# Side-chain swaps in a minibinder against a Bacillales sigma-70 family factor

The starting design is a 66-residue minibinder that rests mainly through its fourth helix on a sigma-70 family RNA polymerase sigma factor from Bacillales. All structures and binding effects here are computed, and no binder was made or tested.

Target: MDLSQPRSENSNVLDTAELWLEDLMNEYGNALVNLVFTYVKDWGKAQEIVQDVFVTCYDHYENHKQITSYKAWVYRIAINRAKDATRTAWFRRVLVLNNFFSHIQSKQPSPEKLYENHESQSKLVQAVLSLPLKYREVVLLYYYEELSIKEISNVLNKNQNTIKSRLMRARESLRMILEGSDLNG

Starting design: MREFFESLPEEEQEIFKKLFKEFMESLGYKNFTFDELIDKVEKNGNGLLESKFMFYYKNYKFLKLL

This is the structural model for those sequences.
Amino acid sequence: MDLSQPRSENSNVLDTAELWLEDLMNEYGNALVNLVFTYVKDWGKAQEIVQDVFVTCYDHYENHKQITSYKAWVYRIAINRAKDATRTAWFRRVLVLNNFFSHIQSKQPSPEKLYENHESQSKLVQAVLSLPLKYREVVLLYYYEELSIKEISNVLNKNQNTIKSRLMRARESLRMILEGSDLNG
Amino acid sequence: MREFFESLPEEEQEIFKKLFKEFMESLGYKNFTFDELIDKVEKNGNGLLESKFMFYYKNYKFLKLL
């Protein structure tokens, strides 16, 4: 038990665990929301799930020194939570750290309208979201979040050759989908 | 977001500025400079807005690779 535990918890001074969590949220928060959005296709729900992810991270603070890659670790938690949510969306709980996370909250806006300024980009989003999940997730991890093949292999618990093959298949499928539309036009 | 922007090559910075300004203007944020818009997104707790724009920007980049 560190010396900061018995002190006032209503102070503005964050303890070591809270500072550690704040760093993770600042570094990964936006990326995780985008990743989770591709699973649940709802920005508000994605934000709620990411809050759950960071609660999970906070619960593991005592073991944080044993984590060799925070990126792989948080992404794995987020993907697992997102997949669970697609099966049991009505069992989500409200996060106890809501006040701590207030700076990342948002209303339920009209997010798809924001992409309509560029029709080709809207078609790409729809094409990506239409991919089978196993292809969709490798595209996002590799191209959007710029994880290495090795990092993706760790996050998804799949060998690197499987990741490479899925990336190749995903690109081919996207190219075929987009060529069948008026993307050039 | 400002840190990501500053890491981009100059050509991509110009594209980023154009796309970000268009994105923010579509939401009603008109007559603001790029720096003012970045500050609004980063300081006002609109992390979801930042997430949406970054997704939009990365889609644009990925489309160019296809």

Near the start of that helix, binder E50 and S51 hydrogen-bond to target N30. Midway, binder F55 lies among target residues including F37, W43 and Y144, and toward the end, binder F62 meets target V139, Y143, Y144 and L174. The binder's second helix adds contacts with target L114 and H118. Each trial alters the current lead, initially this design, and is compared with it. Swaps always refer to binder residues.

## 1. K52F and K58Y

In the fourth helix, K52 touches target W43, P111 and Y115, while K58 lies on target Y144, hydrogen-bonds to its backbone and forms a salt bridge with E145. The variant is expected to be a weaker binder and is dropped. It has no reliable pose, so contacts cannot explain the result.

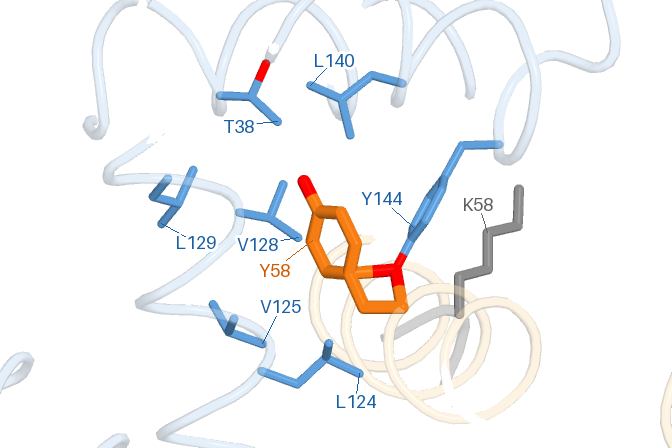
K58Y near target V125, L140 and Y144, with the old side chain in gray, the new one in orange and target residues in blue. Dashes in these pictures mark polar contacts in a single prediction; the text follows the consensus of the predictions, so the two can differ.

## 2. L48V and K52M

L48 and K52 both rest against target W43. A weaker binder is expected from this pair, and the starting design stays. The placement is again uncertain. Both variants so far remove K52, but neither isolates its role.

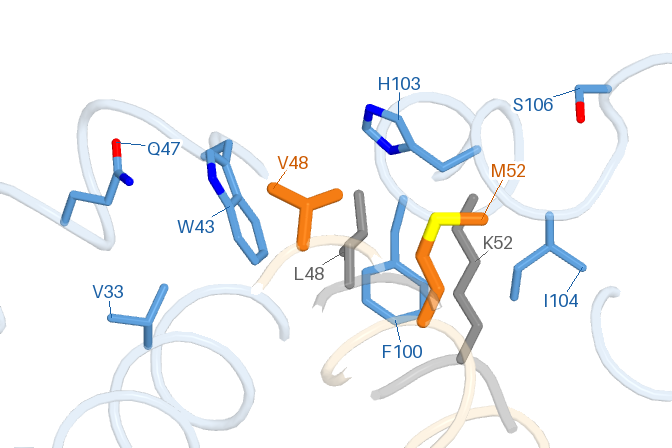
K52M and L48V near target V33, W43 and Q47.

## 3. S51P and K58Y

S51 hydrogen-bonds to target N30 and touches V33, while K58 engages target Y144 and E145. This variant is expected to be a stronger binder and becomes the current lead. P51 nestles against target N30 and V33, keeping a backbone hydrogen bond to N34, and Y58 lies against Y144 and E146. The second helix loses touch with target L114. Proline may steady the start of the fourth helix, though its contribution is not isolated.

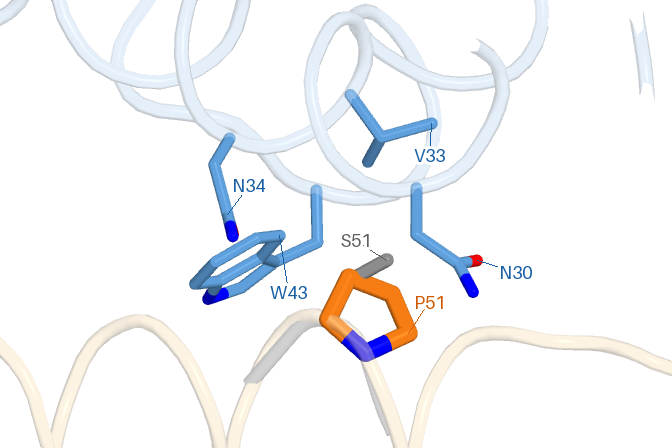
S51P beside target N30, V33, N34 and W43.

## 4. N59T

N59, midway along the fourth helix, touches target V125 and hydrogen-bonds to Y144. The swap is expected to give a stronger binder and is kept. T59 retains the hydrogen bond and meets target L124. The pose shifts, bringing binder F55 to target L140 and binder L63 to L174, while P51 loses its bond to target N34. Threonine probably suits this spot by offering both a hydroxyl for the tyrosine and a methyl for the nonpolar surroundings.

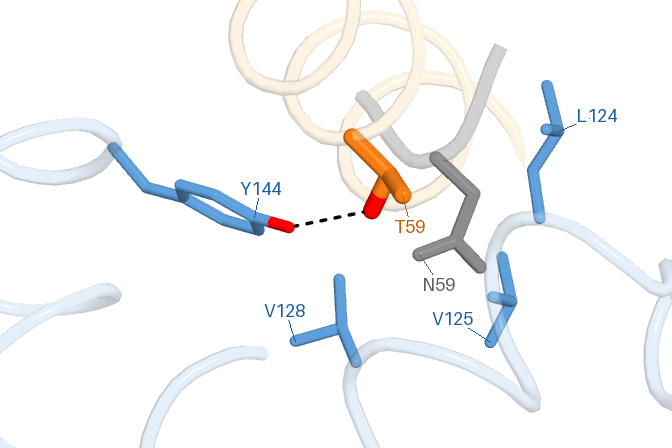
N59T among target L124, V125, V128 and Y144.

## 5. E12D and Y58K

E12, in the second helix, has no steady target contact, and Y58 leans on target Y144. Together the swaps are expected to make a stronger binder, and both carry forward. D12 also stays clear of the target, while the restored K58 regains its bond to the Y144 backbone and its salt bridge with E145. Those polar links are the likelier cause, although an indirect effect of D12 remains possible.

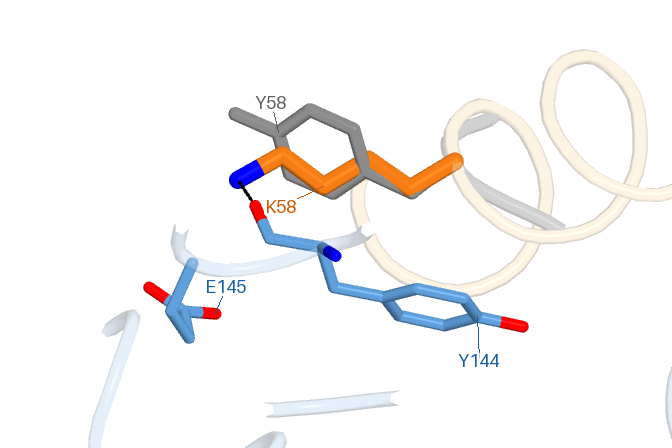
Y58K beside target Y144 and E145.

## 6. K58A

This trial shortens K58, the partner of target Y144 and E145, on its own. The result is expected to be a much weaker binder, so lysine stays. A58 still touches Y144 but makes neither the hydrogen bond nor the salt bridge, suggesting that lysine's long reach and charged tip matter here.

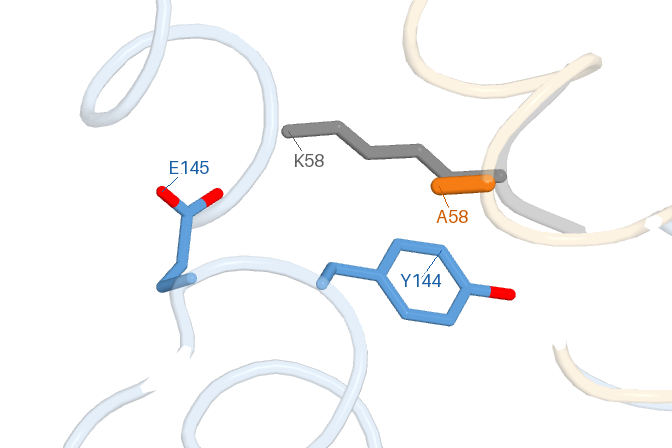
K58A next to target Y144 and E145.

## 7. F62M and L63E

F62 sits among target V139, Y143, Y144 and L174, and L63 against target L124, L174 and L178. A far weaker binder is expected, and the pair is discarded. M62 keeps the same neighbors, while E63 loses L174. Placing a carboxylate among leucines is probably costly, and flexible methionine may fill its site less well than a ring.

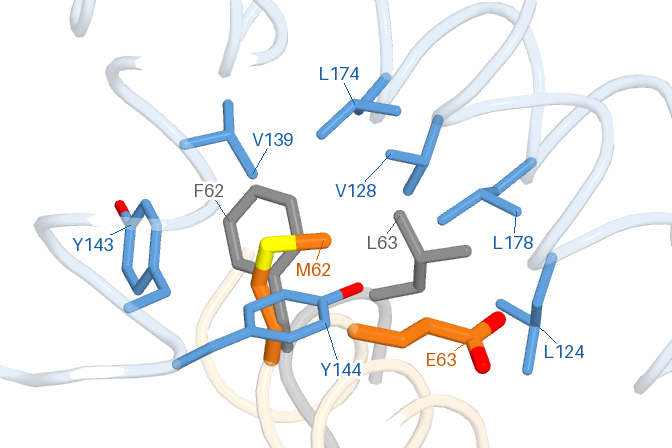
F62M and L63E among target L124, V139, Y143, Y144, L174 and L178.

## 8. K18F and L63Q

K18, in the second helix, makes no lasting target contact, whereas L63 occupies the target's leucine patch. The current lead holds, as this variant is expected to be a weaker binder. F18 finds no partner, Q63 retains only target L124, and the pose shifts. Even an uncharged polar group seems ill suited to the patch, though K18F may contribute.

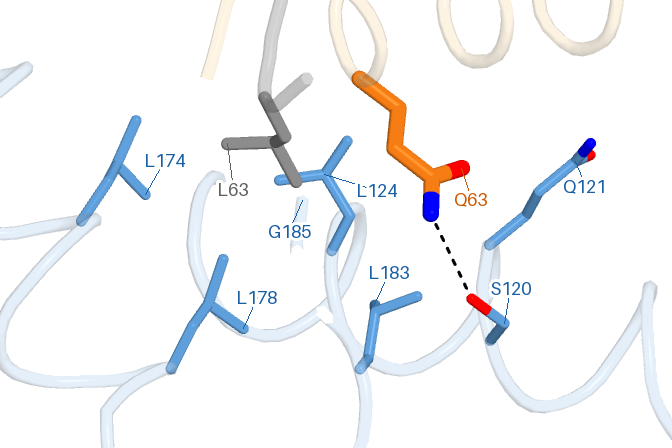
L63Q near target L124, L174 and L178.

## 9. L48H and K58R

L48 touches target W43 and Q47, and K58 bridges to target E145. With both replaced, the design is expected to be a weaker binder and is set aside. H48 adds a hydrogen bond to Q47, but binder N46 loses its own bond to that residue. R58 keeps the bond to the target Y144 backbone without the salt bridge, so positive charge alone may not reproduce lysine's fit.

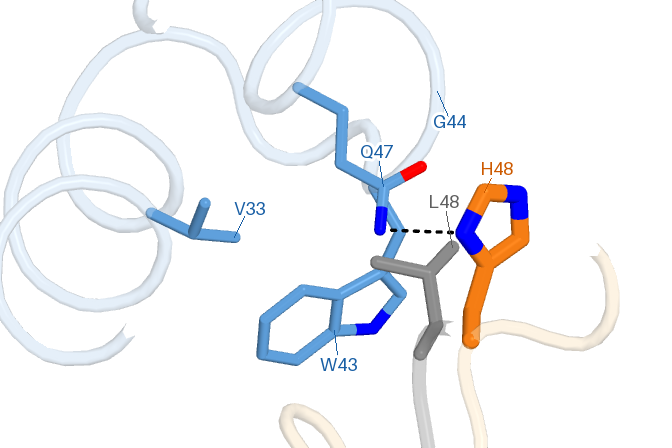
L48H beside target V33, W43 and Q47.

## 10. Y56E and L63I

Y56 now rests on target S122, and L63 on target L124, L174 and L178. Expected to be a stronger binder, this variant takes over as the current lead. E56 hydrogen-bonds to both the side chain and backbone of S122 and touches V125, while I63 keeps all the leucine contacts. The new hydrogen bonds to this target loop offer a plausible reason, but isoleucine's shape could also help.

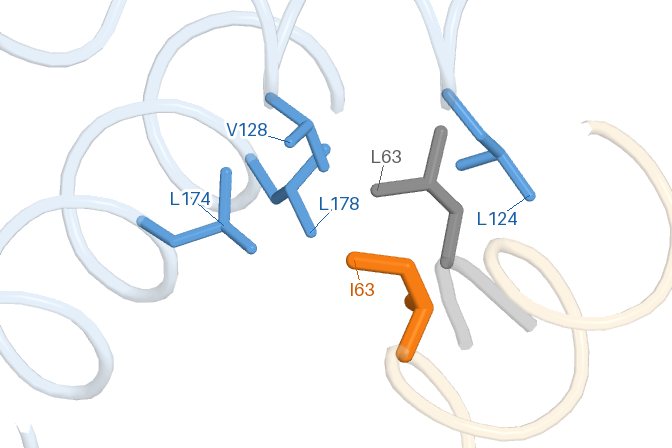
L63I among target L124, V128, L174 and L178.

## 11. F62I and I63F

F62 contacts target V128, V139, Y143, Y144 and L174, next to I63 on the leucine patch. Exchanging the two is expected to yield a weaker binder, and neither swap is kept. F63 holds the patch and adds V128, but I62 reaches only the tyrosines. The ring is probably more useful at 62, where it extends to V139 and L174.

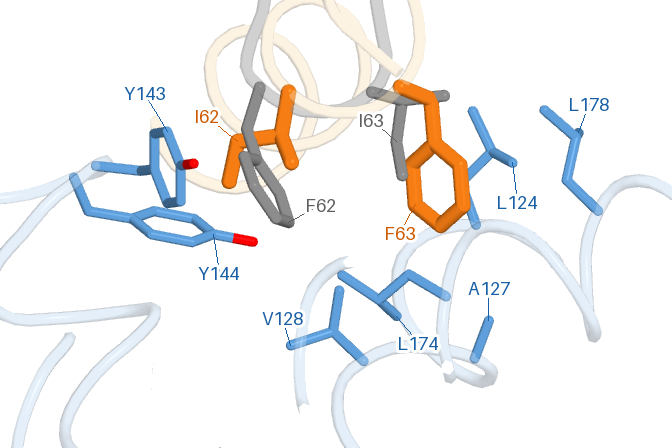
F62I and I63F among target L124, V128, Y143, Y144, L174 and L178.

## 12. F55L and L65S

F55 touches target N34, F37, W43, V125, L140 and Y144. L65, at the helix's end, lies on target Y143 and bonds through its backbone to R171. The pair is expected to produce a stronger binder and joins the current lead. L55 keeps F37, W43, V125 and Y144, while S65 only grazes R171. Contacts are lost rather than gained, so they do not explain the improvement.

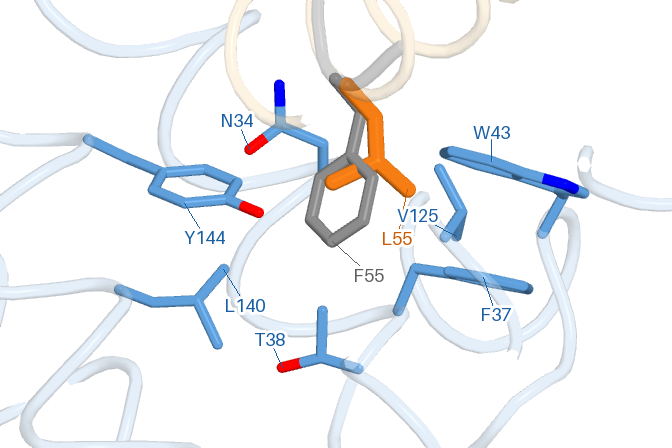
F55L surrounded by target N34, F37, W43, V125, L140 and Y144.

## 13. L48Y and F62Y

L48 lies against target W43 and Q47, and F62 in the largely nonpolar site by target V139 and L174. Here a weaker binder is expected, leaving the current lead unchanged. Y48 adds target G44, Y62 keeps the same partners, and K58 recovers a salt bridge to target E145 that had lapsed. However, binder N46 loses its bond to Q47. That loss or a partly buried hydroxyl at 62 could be responsible.

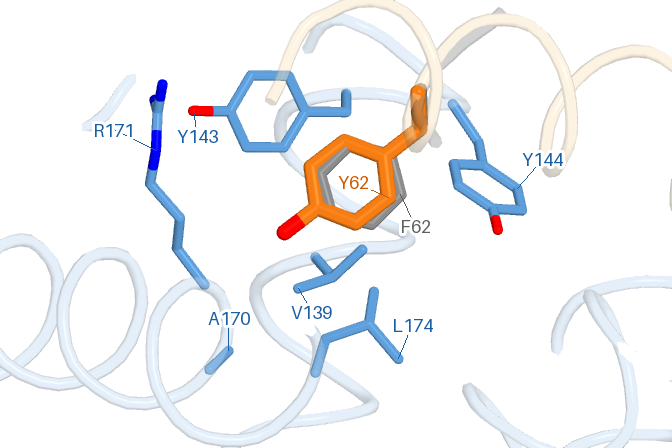
F62Y among target V139, Y143, Y144, R171 and L174.

## 14. F20L

F20 belongs to the second helix and has no steady contact with the target. The variant is expected to be about as strong a binder as the current lead and is not adopted. L20 likewise stays off the interface, which fits the lack of effect.

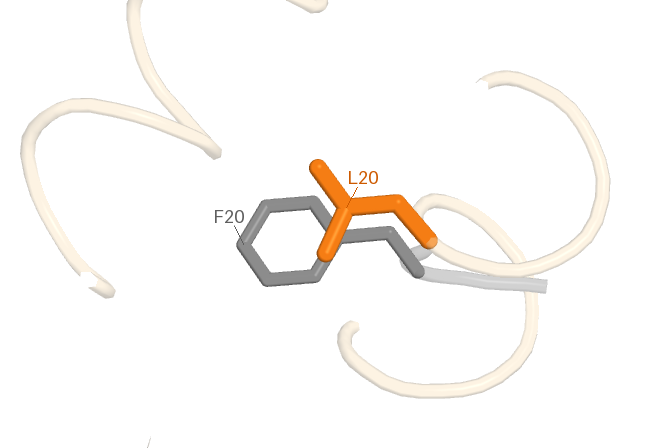
F20L, with no target residue near enough to draw.

## 15. L48K and T59V

L48 contacts target W43 and Q47, while T59 touches target L124 and V125 and hydrogen-bonds to Y144. This combination is expected to be a much weaker binder and goes no further. No dependable pose emerges. Valine resembles threonine in shape but cannot make its side-chain hydrogen bond, and lysine brings charge to a packing position, so either could be at fault.

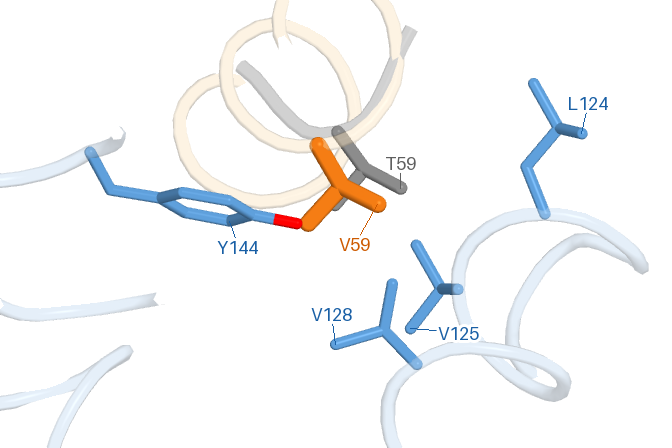
T59V near target L124, V125, V128 and Y144, with the variant laid onto the earlier design's pose.

## 16. N46S

N46, in the loop before the fourth helix, makes a backbone hydrogen bond to target Q47. Neither a stronger nor a weaker binder is expected, and N46 stays. S46 makes the same bond, presumably because it does not depend on the side chain.

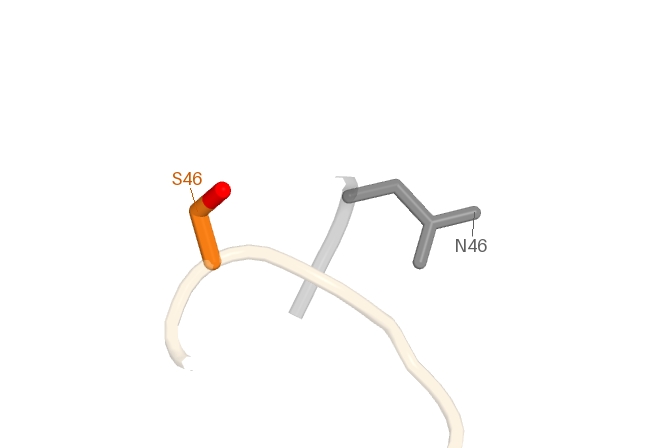
N46S, with the old binder laid onto the new pose and no target residue near enough to draw.

## The final design and what the target favors

The best design overall comes from trial 12 and carries E12D, S51P, F55L, Y56E, N59T, L63I and L65S, with K58 restored. It is expected to be a far stronger binder than the start, and its predicted interface is confident.

Final design: MREFFESLPEEDQEIFKKLFKEFMESLGYKNFTFDELIDKVEKNGNGLLEPKFMLEYKTYKFIKSL

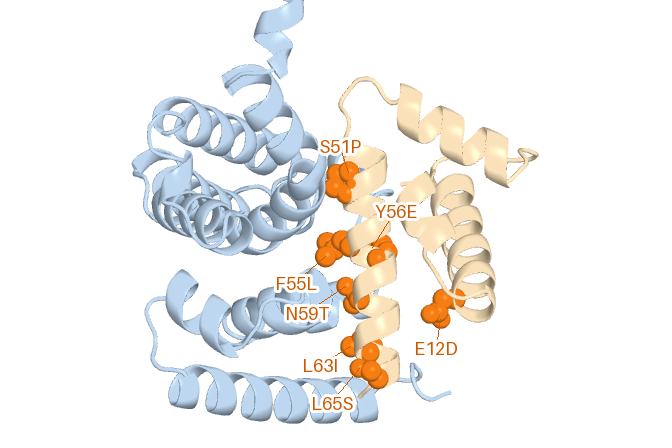
The whole final complex, with the target pale blue, the binder pale orange and side chains that differ from the start as orange spheres.

The predictions favor a binder whose fourth helix presents nonpolar side chains interspersed with well-placed polar groups. Leucine at 48 and 55 lies against target W43, phenylalanine at 62 reaches target V139 and L174 beside the tyrosines, and isoleucine at 63 covers target L124 and L178. Proline at 51 and lysine at 52 accompany these near the helix's start.

Among polar residues, the evidence is clearest for threonine at 59 and lysine at 58, which both hydrogen-bond to target Y144, although the salt bridge to E145 is absent from the final model. Glutamate at 56 suits the target's S122 loop, and glutamate at 50 pairs with target N30.

The predictions argue against trimming K58 to alanine. More tentatively, since these swaps came in pairs, they disfavor polar residues at 63, loss of the hydroxyl at 59, and replacement of L48, K52 or F62.